Researcher: The target is a PIN domain-containing protein from Candidatus Pacearchaeota, and the binder is a nanobody, numbered sequentially along its chain. Which surface does it cover?

Target: MKKALLDSSFIITCVKQKIDFFEDLTMLGLRILIPQQVTAEIKKLSSRDENAKLTLKVLENEKESFERLNLEKYGKTTDKKIINFANENRDVLVATLDKDIKQKIENGKIVIRGKKKIEVV

Starting nanobody: QVQLVESGGGLVQAGGSLRLSCAASGSVGSINSMGWYRQAPGKERELVAAISLNKPSTYYADSVKGRFTISRDNAKNTVYLQMNSLKPEDTAVYYCAAFRTRIQLEYWGQGTQVTVSS

In silico complex, binder last:
């Protein structure tokens, strides 16, 4: 079963657009990975962003629907952690809206197309 | 606790059609989606088509769009793959899979051989 690594921008945007990414990624046969560093970043944003606050509630309600992992050893910034992990795990798909991350990896990518559609590219 | 049984595989000439069936039994009420995967010799297993059991959503691989149709019969807990305009490159073992979002469980059938001769 292939795995999908989700970053903060992807998760928050899905919640904002009311995309059920747990269901949609499951239908694509993907096991969902959310780094602990991504959750921490969302929590930090939640003090000033209502979509980030809502996202934390969604993640707590769905805590059995994803696997957590610790990327501390993969770099200094969350973006570098994701890039380095993805480069060491070439069969992992990366769900991100970040253009810089997309350009620095060769992994398959999961994107949002139009409103409410997740697509593998 | 979910068992998947595939049927309908076989040998067919290029341009022909086959219909695969996958019957689910056991704790089927917890399944969120079902799909068909295939694996050709020397290749990685790939997703061919998928269907949500909770909403009217389907997925098709680019290589099969317009030729294959996934459908479901909820009363029978069965998913079908209608394969039309078959090509030799469709030759593979086809696996039925079922997925549960909560706790991220996966269930697999034993596979059924599809062979398309030229």
């Amino acid at each position: 079963m292939k795995k999908a690594l989700l970053d903060s921008s992807f998760i928050i945007t899905c919640v904002k657009q009311k995309i059920d990414f747990f269901e949609d990624l499951t239908m694509l046969g993907l096991r969902i990975l959310i780094p602990q560093q991504v959750t921490a970043e969302i929590k930090k944003l939640s003090s000033r962003d209502e979509n980030a606050k809502l996202t934390l509630k969604v993640l707590e309600n769905e805590k059995e629907s994803f696997e957590r992992l610790n990327l501390e050893k993969y770099g200094k910034t969350t973006d570098k952690k994701i890039i380095n992990f993805a480069n060491e795990n070439r069969d992992v798909l990366v769900a991100t809206l970040d253009k810089d991350i997309k350009q620095k990896i060769e992994n398959g990518k999961i994107v949002i197309r139009g409103k409410k559609k997740i697509e593998v590219v | 606790q979910v068992q998947l049984v595939e049927s309908g595989g076989g040998l067919v000439q290029a341009g022909g059609s086959l219909r695969l069936s996958c019957a689910a039994s056991g704790s089927v009420g917890s399944i969120n989606s079902m799909g068909w995967y295939r694996q050709a010799p020397g290749k990685e297993r790939e997703l061919v088509a998928a269907i949500s059991l909770n909403k009217p959503s389907t997925y098709y691989a680019d290589s099969v769009k317009g030729r294959f149709t996934i459908s479901r019969d909820n009363a029978k807990n069965t998913v079908y793959l209608q394969m039309n305009s078959l090509k030799p490159e469709d030759t593979a073992v086809y696996y039925c899979a079922a997925f549960r979002t909560r706790i991220q469980l996966e269930y697999w059938g034993q596979g059924t051989q599809v062979t398309v001769s030229s």

Modeller: It covers the target's helix from Phe22 to Leu28, the nearby Met1 and Gly29, the strand residues Arg31 and Ile32, and the loop from Glu64 to Phe66. All structures and effects here come from computation and interface scoring, not from experiment. Each mutant is built on the baseline, the best design so far, and compared with it.

Researcher: Take N32Y/I51F. The binder's Asn32, in CDR1, hydrogen-bonds to target Glu23, and Ile51, in CDR2, grazes target Met27.

Modeller: Predicted binding is greatly reduced. No reliable binding mode emerges, perhaps because two added rings crowd the helix, so the starting design remains the baseline.

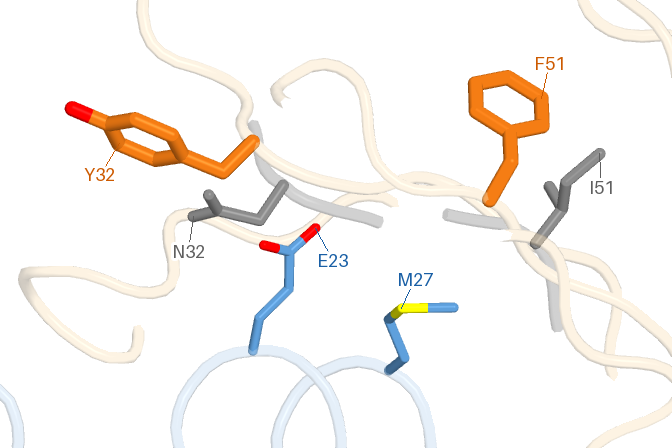
N32Y/I51F near Glu23 and Met27, with old side chains gray, new ones orange and target residues blue. The close-ups each come from a single predicted structure, whose polar contacts are dashed; the text counts only contacts that most of the models share.

Researcher: What about T58M/E106M? Thr58 in CDR2 skims the target's Met27, while Glu106 in CDR3 touches its Met1 and forms a salt bridge with Arg31.

Modeller: This mutant is far inferior by the score. Both methionines keep the nonpolar contacts, but the salt bridge goes, as does Asn32's hold on Glu23. Neither change can be blamed individually.

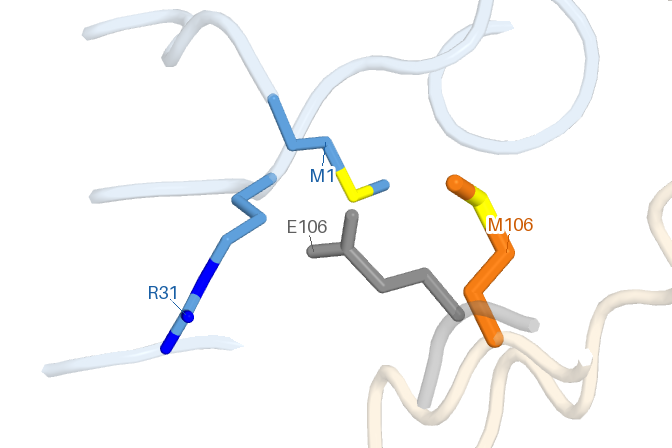
E106M beside target Met1 and Arg31.

Researcher: F99L/T101Q/E106M combines that Glu106 change with others in CDR3. Phe99 rests on the target's Met1 and Gly29; Thr101 contacts Phe22 and hydrogen-bonds to Thr26.

Modeller: It underperforms badly in silico, and its placement is uncertain. Losing a ring while lengthening residue 101 may spoil the loop's fit.

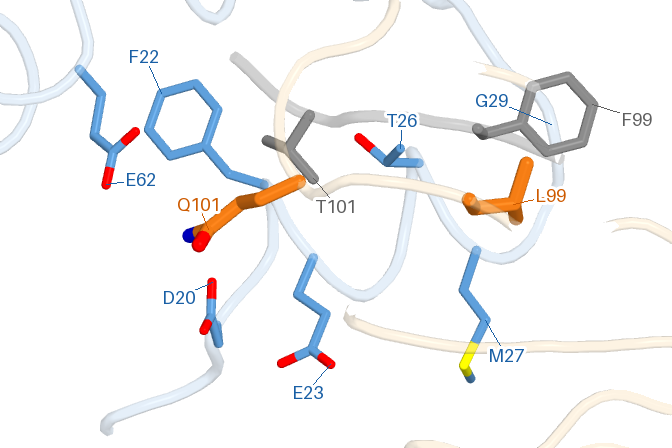
T101Q and F99L near target Phe22, Thr26 and Gly29.

Researcher: And I103Q/E106M? Ile103 in CDR3 makes a backbone-to-backbone hydrogen bond with target Glu64.

Modeller: Predicted binding is essentially unchanged, and the baseline stays. Gln103 keeps that bond, which needs no particular side chain. Met106 again lacks the Arg31 salt bridge, so the bridge appears dispensable, at least in this combination.

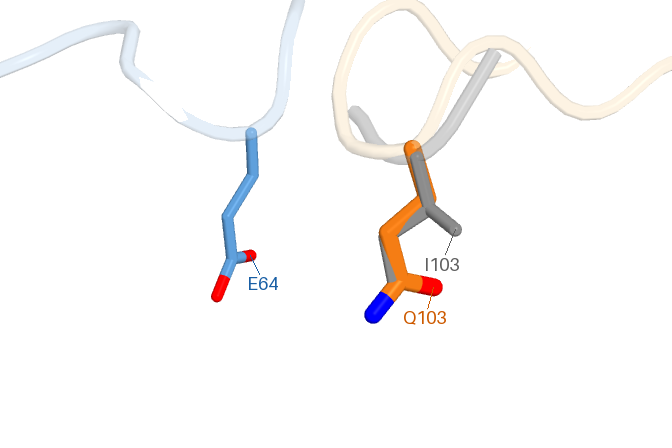
I103Q beside target Glu64.

Researcher: A50W/T101P/I103R alters Thr101 and Ile103 along with Ala50, which sits in CDR2 against the target's Met27.

Modeller: It is predicted to bind more weakly. Arg103 gains a salt bridge with Glu64, but Pro101 loses Phe22 and the Thr26 hydrogen bond. Trp50 reaches Met1, Leu28 and Gly29 instead of Met27, while the framework's Leu47 leaves Leu28. The disrupted packing may outweigh the new charge pair.

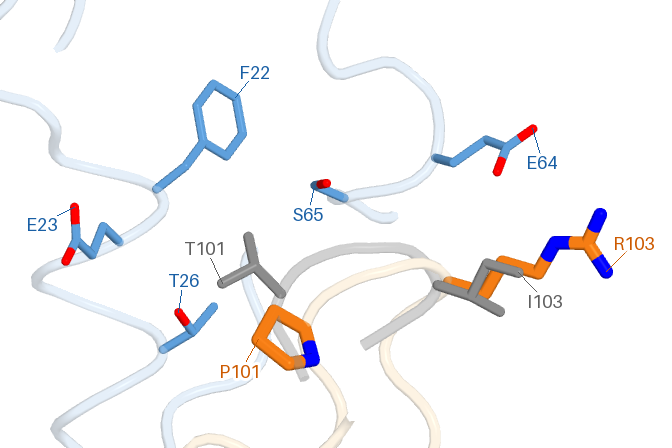
T101P and I103R near target Phe22, Thr26 and Glu64.

Researcher: How does S33Y/S57F fare? These serines, in CDR1 and CDR2, both lie against target Met27.

Modeller: Predicted binding falls sharply, with no dependable arrangement of the complex. Aromatic rings often suit methionine, but there is probably too little room here for both.

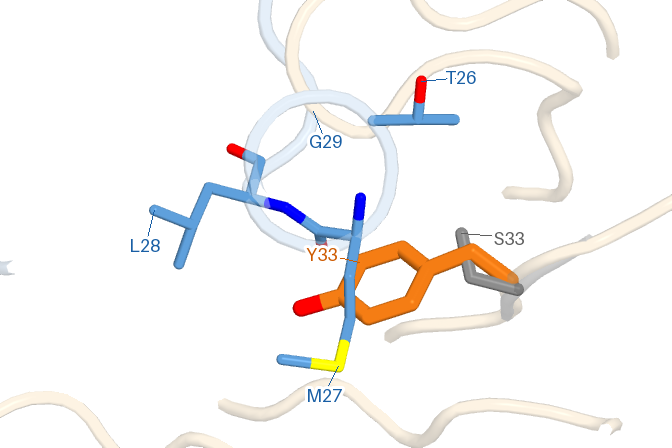
S33Y laid onto the baseline pose, near target Thr26, Met27, Leu28 and Gly29.

Researcher: T58R/Y59S/E106D revisits Thr58 and Glu106 and replaces Tyr59, the CDR2 residue covering the target's Leu28.

Modeller: By the score, it is much inferior. Ser59 hydrogen-bonds to Met27's backbone but leaves Leu28, and Arg58 only brushes Met27. Asp106 keeps the Arg31 bridge without reaching Met1, and Asn32 loses Glu23. Polar contacts seem a poor substitute for the lost hydrophobic cover.

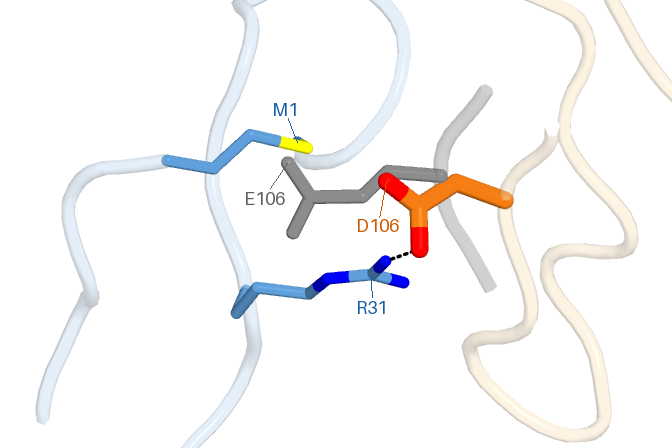
E106D beside target Met1 and Arg31.

Researcher: Consider I51A/N54Y/R100D. Ile51 grazes the target's Met27, Asn54 in CDR2 hydrogen-bonds to Glu23, and Arg100 in CDR3 lightly touches Thr26.

Modeller: It is predicted to bind far more weakly. The binder shifts, Tyr54 finds no lasting partner, and Ala51 and Asp100 make only marginal contact. Asn32 also leaves Glu23. Reversing a positive charge near an acidic surface could contribute.

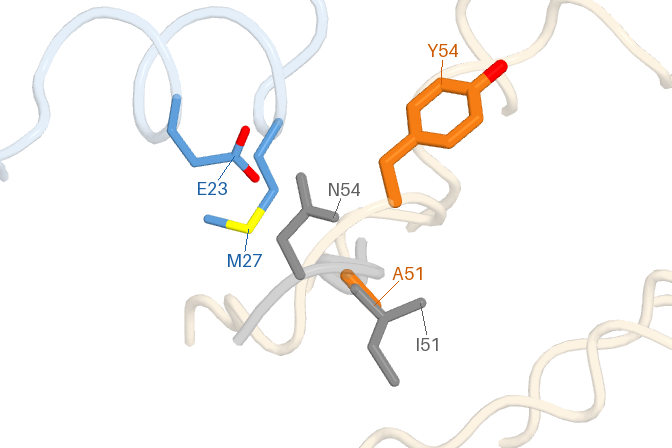
I51A and N54Y near target Glu23 and Met27.

Researcher: What of N54R/I103Y, replacing the asparagine bonded to target Glu23 and the isoleucine whose backbone pairs with target Glu64?

Modeller: It outperforms the baseline in silico and takes its place. Arg54 lies against Glu23 without a salt bridge. Tyr103 keeps the backbone bond and adds packing and another hydrogen bond to Glu64. A ring with a polar tip plausibly suits that glutamate, though the two changes share the credit.

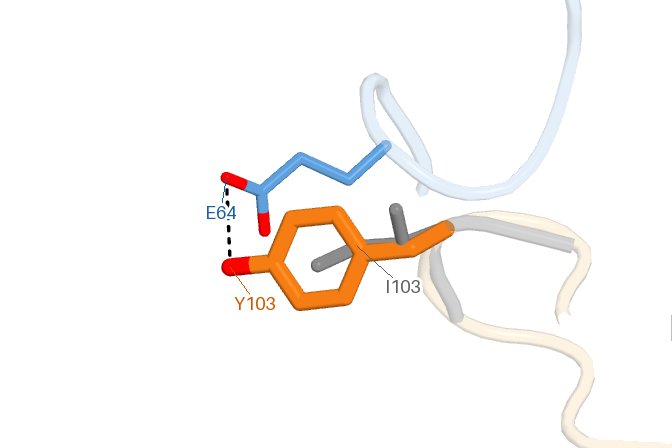
I103Y beside target Glu64.

Researcher: Then I51S/S57N? Ile51 is at the fringe of target Met27, and Ser57 sits against it.

Modeller: The two designs score about level, so neither change is kept. Ser51 remains peripheral, while Asn57 retains Met27 and adds a hydrogen bond to Asp24. An exposed bond like this may gain little, since it replaces bonds to water.

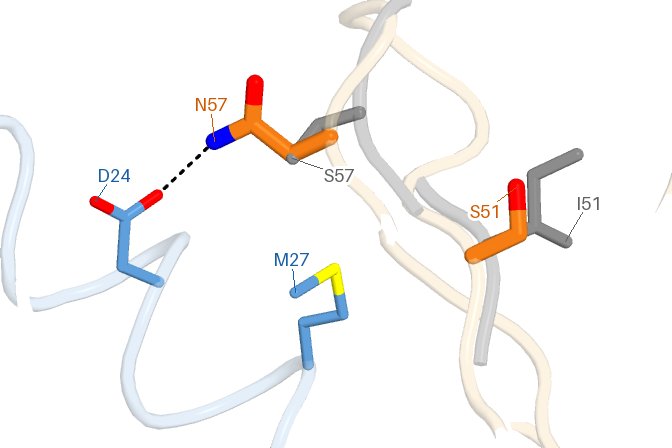
S57N and I51S near target Asp24 and Met27.

Researcher: A50Y/Y103H changes the alanine against the target's Met27 and the tyrosine holding its Glu64.

Modeller: It underperforms by a wide margin, and no trustworthy complex is predicted. As with tryptophan, a ring at 50 may be too large, although the histidine could also matter.

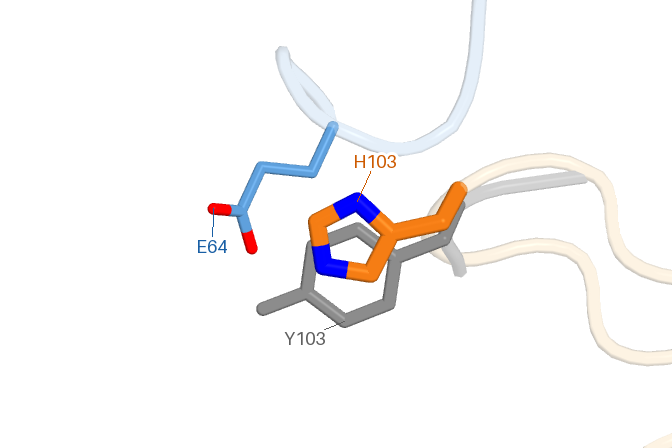
Y103H beside target Glu64.

Researcher: And S52R/E106R? Ser52 in CDR2 skims the target's Glu23 and Met27. In this baseline, Glu106 contacts only Met1.

Modeller: Predicted binding is much reduced, and the binder's position is unresolved. Arginine may be too long for 52, and at 106 it could be repelled by target Arg31.

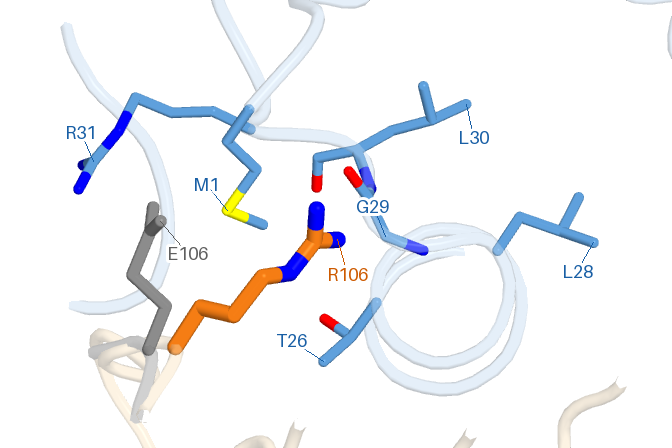
E106R laid onto the baseline pose, near target Met1 and Arg31.

Researcher: In S30I/R100S/T101V, Ser30 in CDR1 has no stable partner, Arg100 brushes target Thr26, and Thr101 touches Phe22 and hydrogen-bonds to Thr26.

Modeller: This mutant is superior by the score, and all three changes enter the baseline. Ile30 stays off the target and Ser100 remains marginal. Val101 gives up the hydrogen bond but nestles against Phe22, Glu23 and Thr26. Replacing a hydroxyl with a methyl preserves the shape and may suit this partly nonpolar patch, though its effect is not isolated.

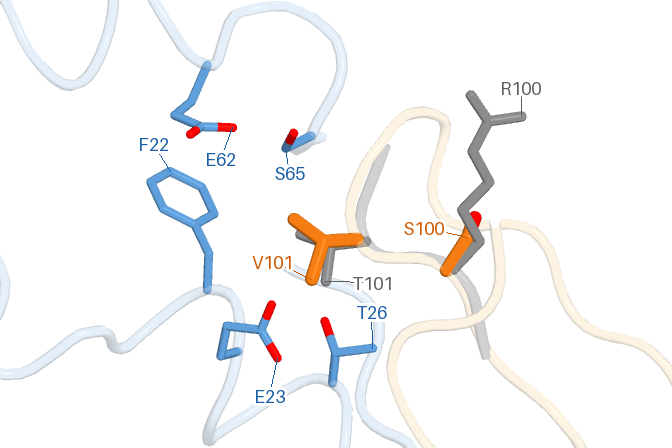
T101V and R100S near target Phe22, Glu23 and Thr26.

Researcher: Y103W/Q104F changes Tyr103, on target Glu64, and its neighbour. Gln104 contacts the target's Arg31, Ile32, Ser65 and Phe66, with hydrogen bonds involving the backbone at Arg31 and Ile32.

Modeller: Weaker binding is predicted. Trp103 preserves the Glu64 contacts, although Arg102 loses its packing there. Phe104 touches Arg31, Ser65, Phe66 and Glu67 but makes neither hydrogen bond. This strand edge probably needs a polar partner.

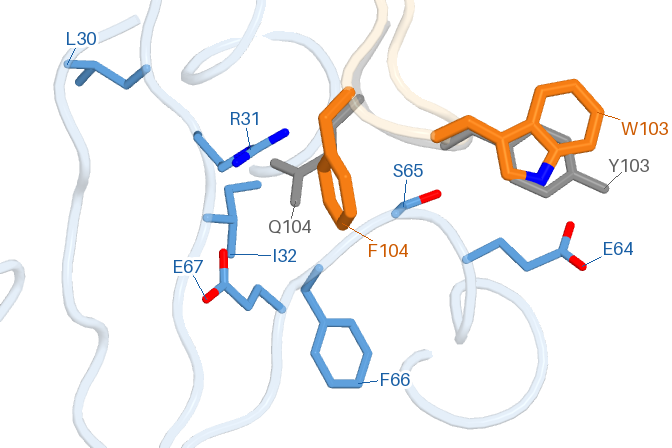
Q104F and Y103W near target Arg31, Ile32, Glu64 and Phe66.

Researcher: How about S52Y/Y103H/Q104T, changing that same pair plus the serine beside the target's Glu23 and Met27?

Modeller: It is markedly inferior by the score. The binder docks differently, with Tyr52 against Glu23 and Met27 and hydrogen-bonded to Asp24. His103 moves to Thr26 and Met27, and Thr104 has no steady contact. The new contacts apparently cannot replace CDR3's original anchorage.

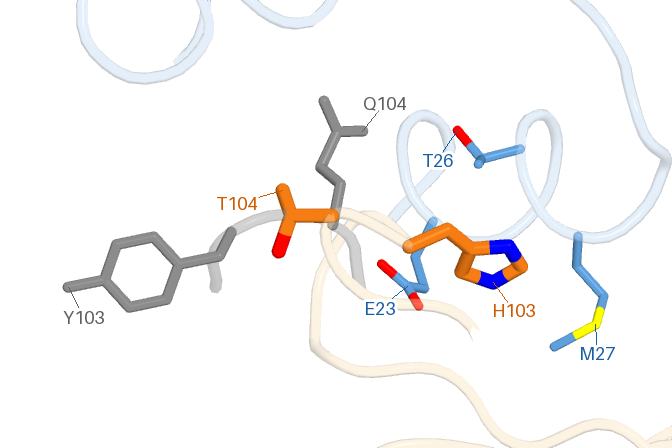
Q104T and Y103H near target Glu23, Thr26 and Met27, with the old binder laid onto the mutant's pose.

Researcher: For S57Q/T58S/F99S, Ser57 contacts the target's Met27, Thr58 grazes it, and Phe99 covers Met1 and Gly29.

Modeller: Predicted binding drops steeply. Gln57 and Ser58 keep their predecessors' contacts, whereas Ser99 leaves Met1 and Gly29 and merely skims Thr26. The missing ring is the likeliest cause, since glycine offers a flat surface for it to cover.

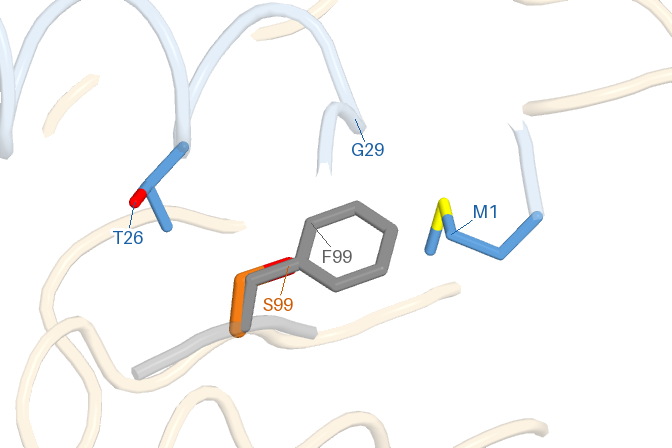
F99S near target Met1, Thr26 and Gly29.

Researcher: What happens with R54Y/Y59I? Arg54 now only brushes target Glu23, and Tyr59 rests on Leu28.

Modeller: The mutant underperforms in silico. Tyr54 again finds no stable partner, while Ile59 touches both Met27 and Leu28. Ser52 gains a hydrogen bond to Glu23, but Asn32 loses its own, an exchange that may be unfavorable.

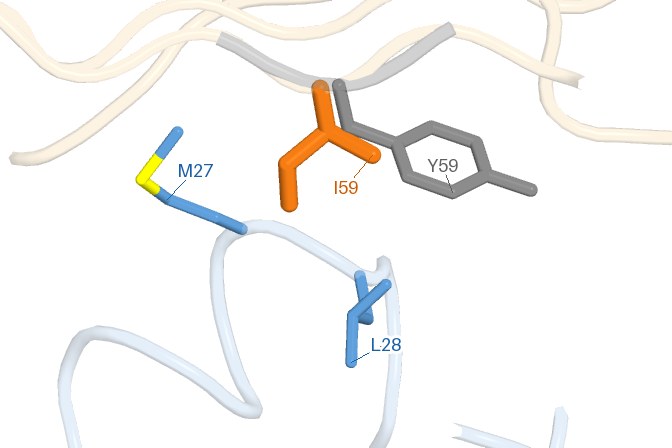
Y59I beside target Met27 and Leu28.

Researcher: And S33N/R54L, replacing the serine against the target's Met27 and that same arginine near Glu23?

Modeller: Predicted binding is reduced. Asn33 keeps Met27 and Leu54 stays marginal, so their own contacts explain little. Elsewhere, Ser57 leaves Met27 and Glu23 again passes from Asn32 to Ser52, suggesting a less favorable seating.

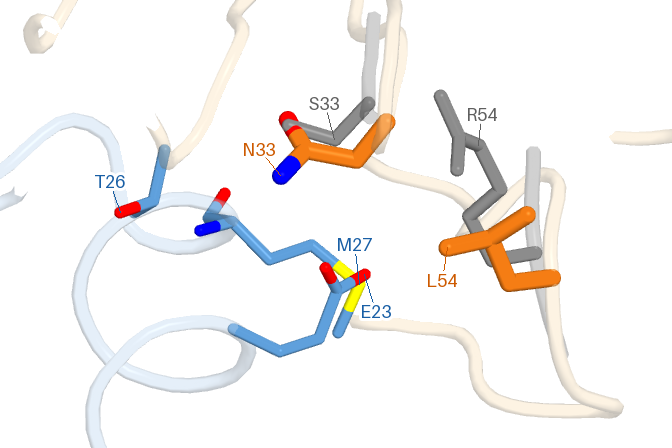
S33N and R54L near target Glu23, Thr26 and Met27.

Researcher: F99W/Y103V changes the ring over the target's Met1 and Gly29 and the ring on its Glu64.

Modeller: It is predicted to bind much more weakly. Trp99 keeps its partners and adds a hydrogen bond to Thr26's backbone. Val103 retains only the backbone bond to Glu64 and contacts Ser65, Phe66 and Glu67 instead. Gln104 loses its bond to Arg31 and Ala50 leaves Met27, so the new contacts may come at the expense of the wider fit.

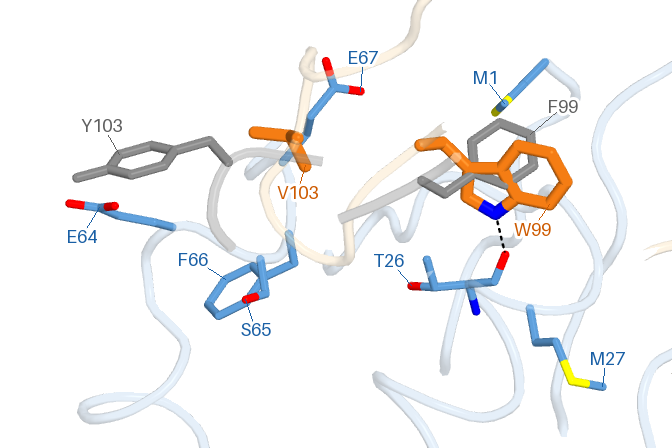
F99W and Y103V near target Met1, Thr26, Glu64 and Phe66.

Researcher: Which design is best overall?

Modeller: The one carrying S30I/N54R/R100S/T101V/I103Y. It far outperforms the start in silico, with a confidently predicted interface.

Its sequence: QVQLVESGGGLVQAGGSLRLSCAASGSVGIINSMGWYRQAPGKERELVAAISLRKPSTYYADSVKGRFTISRDNAKNTVYLQMNSLKPEDTAVYYCAAFSVRYQLEYWGQGTQVTVSS

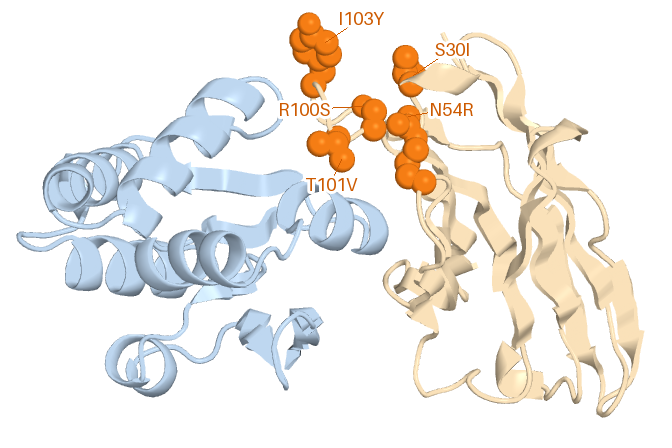
The final complex, with the target pale blue, the binder pale orange and side chains differing from the start as orange spheres.

Researcher: What does this target want from a binder?

Modeller: The predictions favor small residues at binder positions 33, 50 and 57 around target Met27, with Leu47 and Tyr59 covering Leu28. On the helix's acidic side, Asn32 hydrogen-bonds to Glu23 and Lys55 pairs with Asp24. In CDR3, they favor phenylalanine at 99 over Met1 and Gly29, a compact valine at 101 against Phe22, Arg102 and Tyr103 on Glu64, and glutamine at 104 bonding to the strand edge. A salt bridge from 106 appears optional.

They disfavor bulky side chains at 33, 50 or 52, replacing Phe99 or Gln104, and rearrangements that pull Asn32 from Glu23. Because the changes come in groups, these preferences are inferences, but added contacts repeatedly fail to improve predicted binding when established ones are lost.